Antibody Fv variants against an SRPBCC family protein from Evosea

The site on this SRPBCC family protein from Evosea posed a mixed chemical problem. It combined hydrophobic side chains on a helix with loops rich in polar and charged groups, so an antibody had to cover the greasy surface without burying its neighbours unpartnered. Every structure and binding outcome described here came from computational prediction rather than measurement.

The target sequence: MSTRVQKSAILNENIDKVWNVLRNFDFPSKIFPVIESSIIEGDSTPTTVGAIRVLKWKTGETNKQRLLELSDLSHKIIYELIESEQTAEVTAYISTIKLIRITESNQTLLTWESEFSADVKKDLINFESKSVSLNLQDLQKFFSK

The starting Fv: VH: QVQLQESGPGLVKPSETLSLTCTVSGFDIRFNALHWVRQAPGKGLEWLGVIYNSEITLYNTPFTSRLTISVDTSKNQFSLKLSSVTAADTAVYYCARSLKGLLQHWGQGTLVTVSS VL: EIVLTQSPDFQSVTPKEKVTITCRASQSVSKYLHWYQQKPDQSPKLLIKHTSTLESGIPSRFSGSGSGTDFTLTINSLEAEDAATYYCQQSYEFYSTFGQGTKLEIK

The predicted pose of the binder on its target:
């Protein structure tokens, strides 16, 4: 059992337009119907490295995630979970979203990777895998021309 | 106003499939955590499973080979199918909705008897 | 799987008494332990969420305490309407579980 989830999807939109949305760390509420709200905590902007976003799901759960890296050159964000309701038996959880230009069709390849510490249970990995798949479908719908 | 209501046959023969439907209102069925819980006569509550966001299912371990939970968004319904039933599956079956893992909203329950 | 064990299984009580019900978890559930009341022929009703927070409309005679593995539901001055079965439930994992129940009857 891998402690890593890695999935990808092709978005029917050019990378600059996709990145202009995704570089703002509060983007989840704009794209994912499962997210009730996504609010940057405190005085940070959505592009400040170290910013904390507070996510609330329509199922009522809330967690906090910290932006660790935002690279306009690589079209990449890295963030970590720092507080969660119902997070069980995992010490660390880090996610990476990266965009790659598909030059021949002017489309965007989005990769979404989540990595867990070794104490993670299989069920959390399976839940994350299915959640990322649903999120990729929502991204494809949002960036559909 | 949130409401959940179970429906289905009250009698199921052994070895057949128990099939129940829960009709919901007052929330968007697509983006919720929806549970089945049962209670054998005179016994405690037994959690059967959950479906998150119409897609992500998690089943209690003894039921993983027999249980299916699914959502029909066009009808505002989610369902339970439990295959290969025996008398041990006789129970009141509840559907429920959770918020933050809290089972705040429950249906009335429906008794299903497994008997020849 | 997180097993929740309640004590006692059954208690016969006199009105106005203080009643204490315990729930012990096989591993830590942090604060994600909740209490339900079920009266005969009714659906369970949420009483206490996150260890100690009363659900709206629940009388103040109900209280909850504890953390980690050991939790307590207290009824400070029992009333006749409190005759019911009480369940603890953990939401720390996606695979939720219930305690076996504690039945309270009025003497």
């Amino acid at each position: 059992m891998s402690t890593r989830v890695q999935k990808s999807a092709i978005l029917n939109e050019n990378i600059d337009k996709v990145w202009n949305v995704l570089r703002n760390f509060d983007f989840p509420s704009k794209i994912f119907p499962v997210i009730e709200s996504s609010i940057i905590e405190g005085d940070s902007t959505p592009t400040t490295v170290g910013a904390i976003r507070v996510l609330k799901w329509k199922t009522g759960e809330t967690n906090k995630q910290r932006l660790l890296e935002l690279s306009d050159l690589s079209h990449k964000i890295i963030y970590e979970l720092i507080e969660s309701e119902q997070t069980a038996e995992v010490t660390a959880y880090i996610s990476t979203i990266k965009l790659i230009r598909i030059t021949e069709s002017n489309q965007t390849l989005l990769t979404w990777e989540s990595e867990f510490s070794a104490d993670v249970k299989k069920d959390l990995i399976n839940f994350e895998s299915k959640s990322v798949s649903l999120n990729l479908q929502d991204l494809q719908k949002f960036f559909s021309k | 106003q949130v409401q959940l209501q179970e429906s289905g046959p009250g009698l199921v023969k052994p070895s057949e499939t128990l099939s129940l439907t829960c009709t919901v209102s007052g929330f968007d069925i697509r983006f919720n955590a929806l549970h089945w819980v049962r209670q054998a006569p005179g016994k405690g509550l037994e959690w059967l499973g959950v479906i998150y966001n119409s897609e992500i299912t998690l089943y209690n371990t003894p039921f993983t080979s027999r249980l299916t939970i699914s959502v029909d968004t066009s009808k505002n319904q989610f369902s339970l199918k439990l295959s290969s039933v025996t008398a041990a599956d006789t129970a009141v079956y509840y559907c429920a909705r959770s918020l933050k893992g809290l089972l705040q909203h429950w249906g009335q329950g429906t008794l299903v008897t497994v008997s020849s | 799987e997180i097993v929740l064990t309640q004590s006692p299984d059954f208690q016969s009580v006199t009105p106005k008494e203080k009643v204490t019900i315990t729930c012990r978890a096989s591993q830590s559930v942090s604060k994600y332990l909740h209490w339900y009341q079920q009266k005969p022929d009714q659906s369970p009703k949420l009483l206490i969420k996150h260890t100690s927070t009363l659900e709206s409309g629940i009388p103040s005679r109900f209280s909850g305490s504890g953390s980690g593995t050991d939790f307590t539901l207290t009824i400070n001055s029992l009333e006749a309407e409190d005759a019911a079965t009480y369940y603890c439930q953990q939401s720390y994992e996606f695979y939720s579980t219930f305690g076996q129940g504690t039945k309270l009857e009025i003497k």

Residues are numbered sequentially along each chain, not by an antibody scheme. In the starting model, heavy-chain CDR1 lay against target Pro33, Val34 and Lys58, while heavy-chain CDR2 and light-chain CDR3 shared the helix around target Phe127. Heavy-chain CDR3 reached target Thr59 and Glu85. Each variant was made from the best design so far, the incumbent, and compared with it.

Variant 1. Heavy-chain F31L, applied to the starting Fv, yielded a far looser predicted binder. The CDR1 phenylalanine had rested against target Pro33, Val34 and Lys58, but with leucine the complex could not be modelled reliably. There were therefore no new contacts to read, although a flat ring plausibly covered this patch better than a smaller, branched side chain. The starting design remained the incumbent.

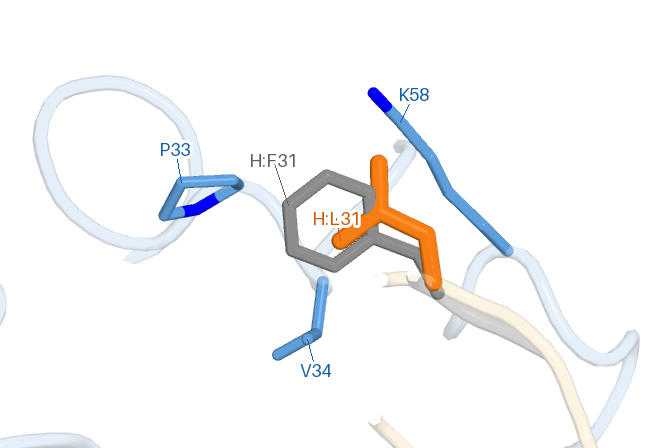
Heavy-chain F31L beside target Pro33, Val34 and Lys58, with the old side chain in gray, the new one in orange and the target's residues in blue. These views use one predicted model apiece and draw its polar contacts as dashes; the text counts only contacts that most of the models share.

Variant 2. The heavy-chain Y52F variant's predicted affinity was lower than the incumbent's. The CDR2 tyrosine had lain against target Phe127, and without its hydroxyl no dependable binding geometry emerged. That suggested a role for the hydroxyl, though the contacts showed no hydrogen bond to the target to explain it. Tyrosine stayed.

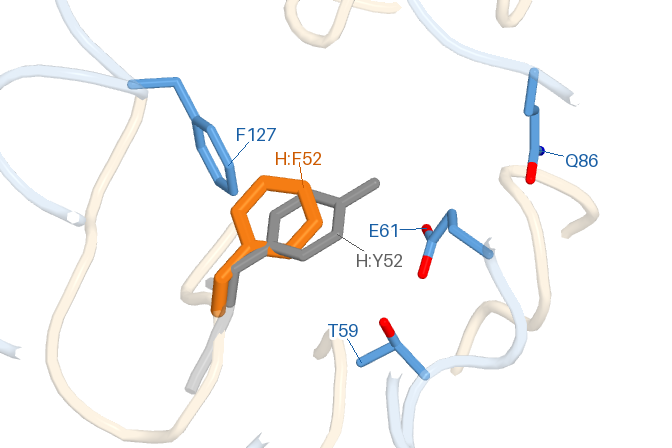
Heavy-chain Y52F with target Thr59, Glu61, Gln86 and Phe127.

Variant 3. With heavy-chain N32A in place, the Fv was predicted to outbind the incumbent by a wide margin. Asparagine and alanine alike only grazed target Thr59, so the local contacts did not explain the gain. Elsewhere, light-chain Tyr32 came to rest against target Gln86. Removing a polar amide from heavy-chain CDR1 may have let the surfaces settle together more comfortably. This variant became the incumbent.

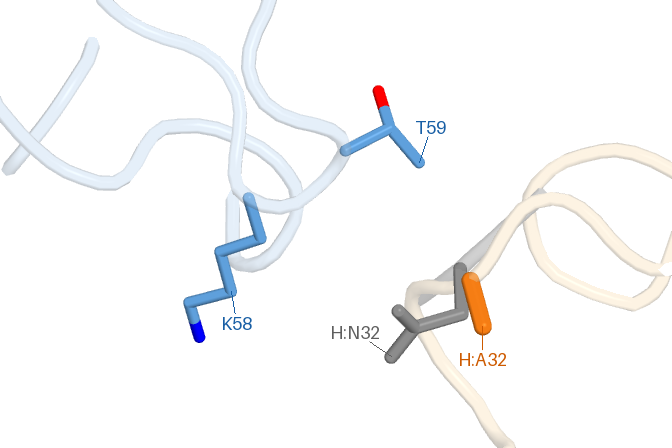
Heavy-chain N32A near target Lys58 and Thr59.

Variant 4. Against the target, the heavy-chain F31Y + L58F variant performed better than the incumbent in the predictions. Heavy-chain Tyr31 kept the old ring's contacts with target Pro33, Val34 and Lys58. In CDR2, heavy-chain Leu58 had touched only target Phe127, whereas phenylalanine also reached target Asp123. Broader coverage of the helix was a reasonable explanation, but neither change was tested alone, so the credit could not be divided. Both were carried forward.

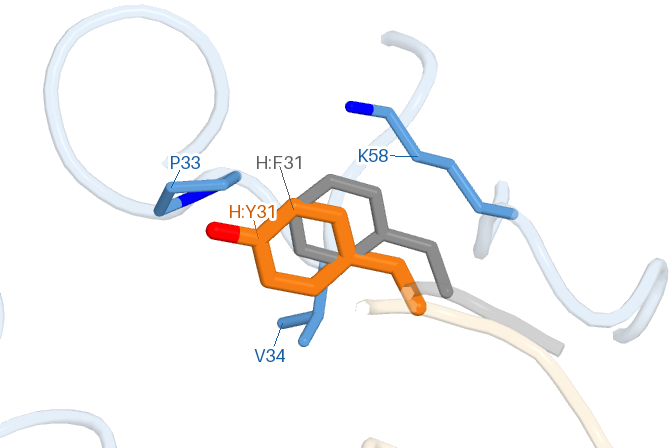
Heavy-chain F31Y with target Pro33, Val34 and Lys58.

Variant 5. As far as predicted binding went, light-chain F94V was severely detrimental. The CDR3 phenylalanine had spanned target Asp123, Leu124 and Phe127, while valine merely brushed the aspartate. Heavy-chain Phe58 also lost its contact with target Asp123. Valine was apparently too short to cover this face of the helix, hydrophobic though it was, and the phenylalanine was retained.

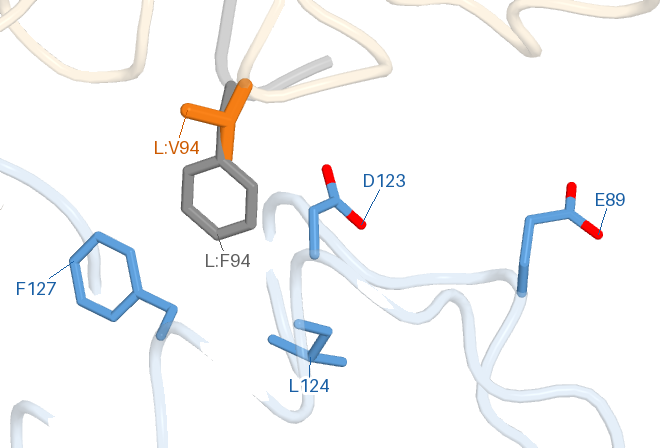
Light-chain F94V with target Glu89, Asp123, Leu124 and Phe127.

Variant 6. Heavy-chain G101R yielded a tighter predicted binder than the incumbent. The CDR3 glycine had made no persistent contact with the target, whereas arginine formed a hydrogen bond to the backbone of target Gln86. A long, positively charged donor probably suited this region, which included target Glu61 and Glu85. Light-chain Glu93 now sat close to the like charge of target Asp123, but any penalty was evidently outweighed, and the change was kept.

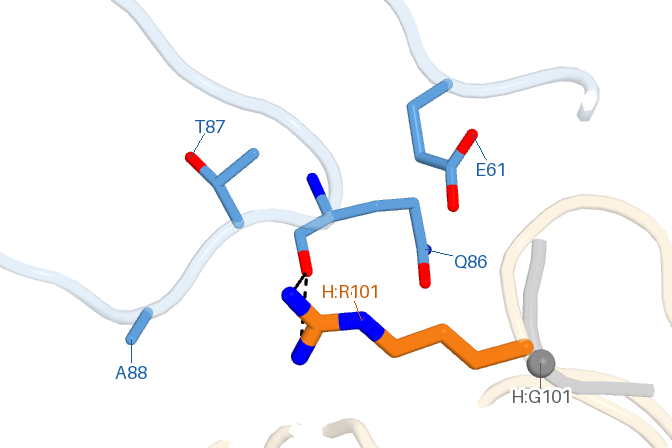
Heavy-chain G101R with target Glu61, Gln86, Thr87 and Ala88.

Variant 7. For heavy-chain L99M + light-chain H50Y, computed affinity was about the same as the incumbent's. Methionine in heavy-chain CDR3 leaned on target Thr59 as leucine had, and neither histidine nor tyrosine in light-chain CDR2 engaged the target consistently. The pair seemed to add nothing to the interface, and neither change was adopted.

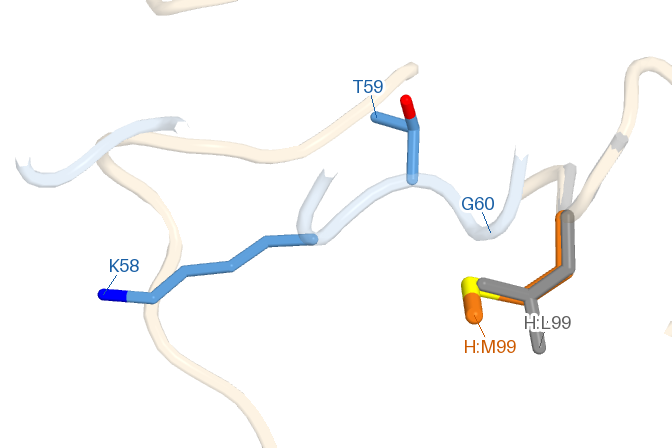
Heavy-chain L99M beside target Lys58, Thr59 and Gly60.

Variant 8. With heavy-chain Y31D in place, the Fv was predicted to underperform the incumbent badly. Aspartate still touched target Val34 and Lys58 and even formed a salt bridge with the lysine, but it lost the ring's contact with target Pro33. The ion pair presumably could not repay the lost packing and the cost of placing a carboxylate beside nonpolar residues. Tyrosine was kept.

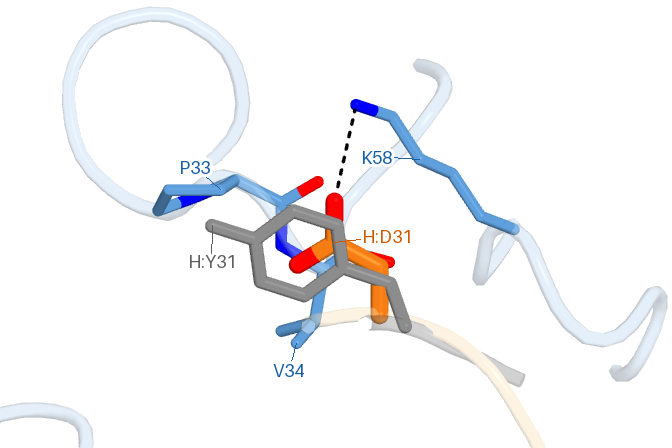
Heavy-chain Y31D with target Pro33, Val34 and Lys58.

Variant 9. The light-chain Y95W variant performed on par with the incumbent in the modelling. The CDR3 tyrosine had made only glancing contact with target Asp123 in the incumbent, and tryptophan formed a hydrogen bond to it. Such a bond may gain little when it replaces bonds to water. The incumbent stood.

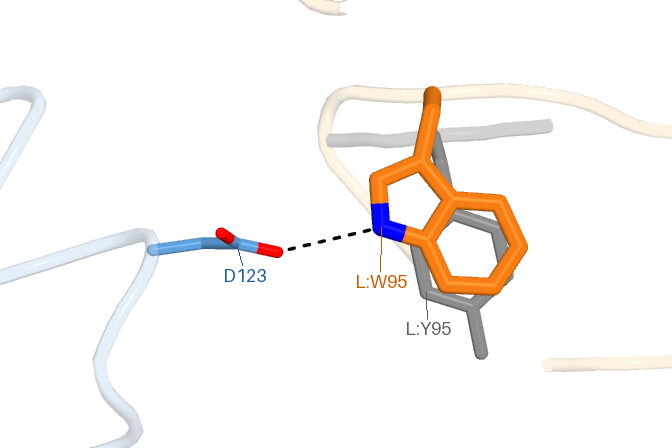
Light-chain Y95W next to target Asp123.

Variant 10. For predicted binding, heavy-chain A33L was strongly detrimental. Alanine had scarcely reached target Thr59, whereas leucine packed against it, and the close approach of light-chain Glu93 to target Asp123 disappeared. Both looked favorable, so the contacts did not account for the loss. The larger side chain may have crowded heavy-chain CDR1 or shifted how the Fv sat. Alanine remained.

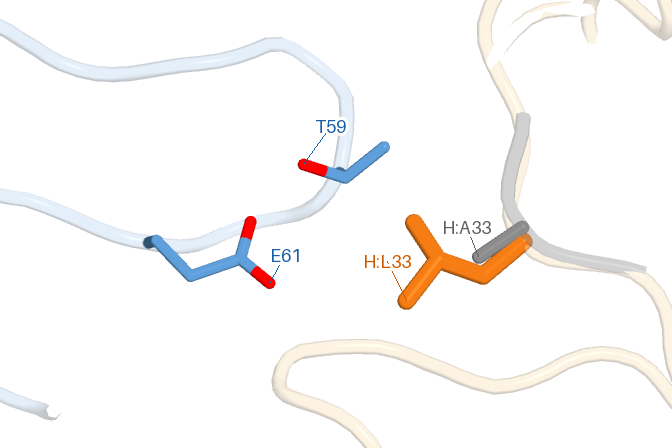
Heavy-chain A33L near target Thr59 and Glu61.

Variant 11. Heavy-chain R101E + light-chain H50G yielded a looser predicted binder. Glutamate gave up arginine's bond to the backbone of target Gln86, and although it touched and hydrogen-bonded to target Thr87, it lay near the like charge of target Glu61. Light-chain Tyr95 gained packing against target Asp123, but light-chain Tyr32 lost its contacts with target Glu85 and Gln86, including a hydrogen bond to the glutamate's backbone. Light-chain position 50 had no stable target contact before or after. Charge repulsion was a likely contributor, though an indirect effect of the glycine could not be excluded. Both changes were dropped.

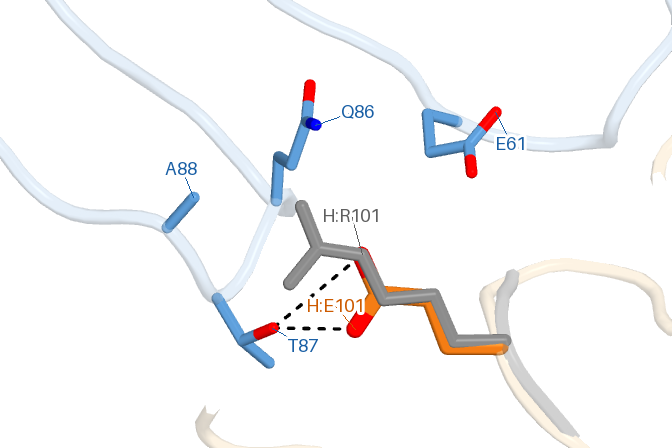
Heavy-chain R101E with target Glu61, Gln86, Thr87 and Ala88.

Variant 12. The modelled affinity of the light-chain S30K + H50I variant was essentially that of the incumbent. The CDR1 serine had skimmed target Glu89, but lysine found no lasting partner, and isoleucine, like histidine before it, had none either. Heavy-chain Lys100 gained a backbone hydrogen bond to target Gln86, with no evident net benefit. Neither change was carried forward.

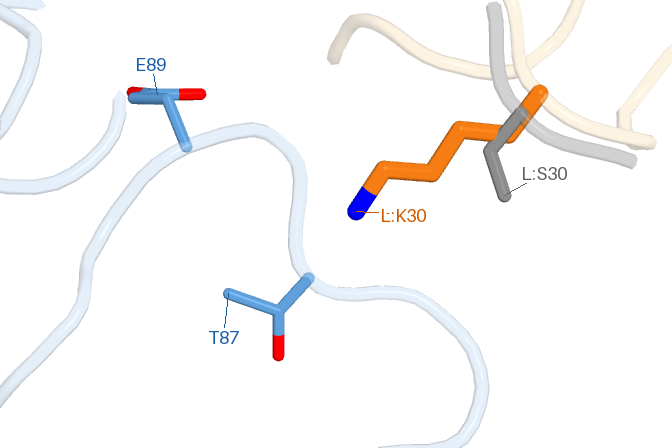
Light-chain S30K with target Thr87 and Glu89.

Variant 13. With heavy-chain L99I in place, the Fv was predicted to match the incumbent. Leucine's packing against target Thr59 gave way to slight contacts with target Lys58, Thr59 and Gly60, while light-chain Tyr92 gained packing and a hydrogen bond with target Glu89. These shifts may have offset one another, or the position may simply have tolerated nonpolar side chains of similar size. Leucine stayed.

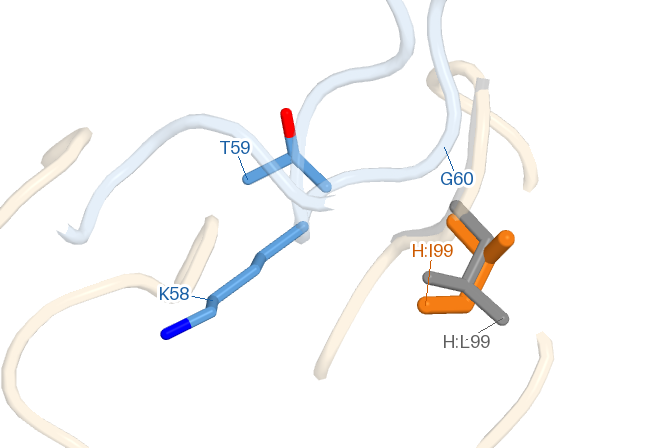
Heavy-chain L99I beside target Lys58, Thr59 and Gly60.

Variant 14. Against the target, the heavy-chain Y31L variant was predicted to perform worse than the incumbent. Leucine touched target Pro33, Val34 and Lys58 just as tyrosine had, but light-chain Tyr32 lost its packing against target Glu85. Taken with the first variant, this suggested that leucine could reach the same residues without fitting them as well as a ring. The change was not kept.

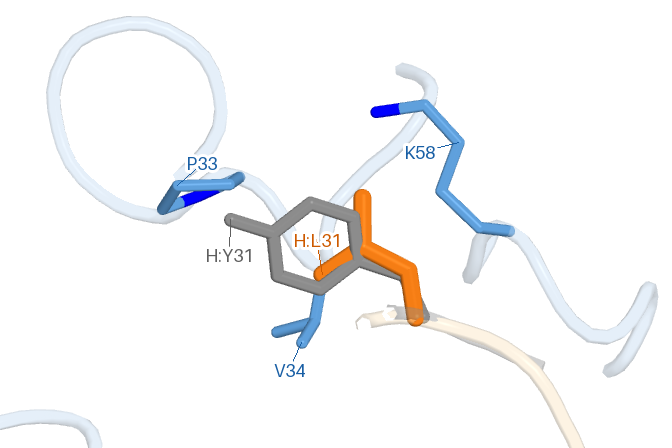
Heavy-chain Y31L with target Pro33, Val34 and Lys58.

The best design overall was variant 6, which carried heavy-chain F31Y + N32A + L58F + G101R with the light chain unchanged. It was predicted to bind far better than the starting Fv, and its interface was modelled with confidence.

Its sequence: VH: QVQLQESGPGLVKPSETLSLTCTVSGFDIRYAALHWVRQAPGKGLEWLGVIYNSEITFYNTPFTSRLTISVDTSKNQFSLKLSSVTAADTAVYYCARSLKRLLQHWGQGTLVTVSS VL: EIVLTQSPDFQSVTPKEKVTITCRASQSVSKYLHWYQQKPDQSPKLLIKHTSTLESGIPSRFSGSGSGTDFTLTINSLEAEDAATYYCQQSYEFYSTFGQGTKLEIK

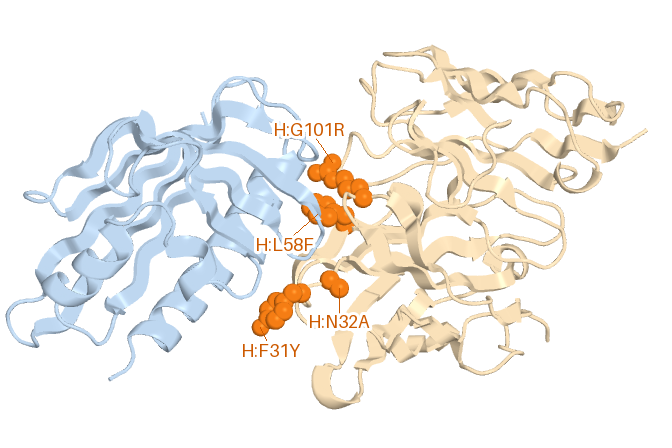
The whole final complex, with the target in pale blue, the Fv in pale orange and the side chains that differ from the start as orange spheres.

The predictions favored aromatic side chains on two patches of the target. Against target Pro33, Val34 and Lys58, heavy-chain position 31 did best with tyrosine or phenylalanine. On the helix around target Phe127, the preferred set was light-chain Phe94, heavy-chain Tyr52 with its hydroxyl, and heavy-chain Phe58, although the last was only tested as part of a pair. Along the target loop bearing Glu85 and Gln86, the models favored arginine at heavy-chain position 101 as a donor to the backbone. Heavy-chain Lys100 formed a salt bridge with target Glu85 and light-chain Tyr32 bonded to that residue's backbone, but neither was varied.

Near target Thr59, the predictions favored small side chains, with alanine at heavy-chain positions 32 and 33. Heavy-chain position 99 and light-chain positions 30, 50 and 95 accepted some substitutions without gain. The changes to avoid were trading a contacting ring for an aliphatic or acidic side chain, adding bulk at heavy-chain position 33 and, probably, placing negative charge near target Glu61. An extra hydrogen bond or salt bridge did not by itself ensure tighter predicted binding.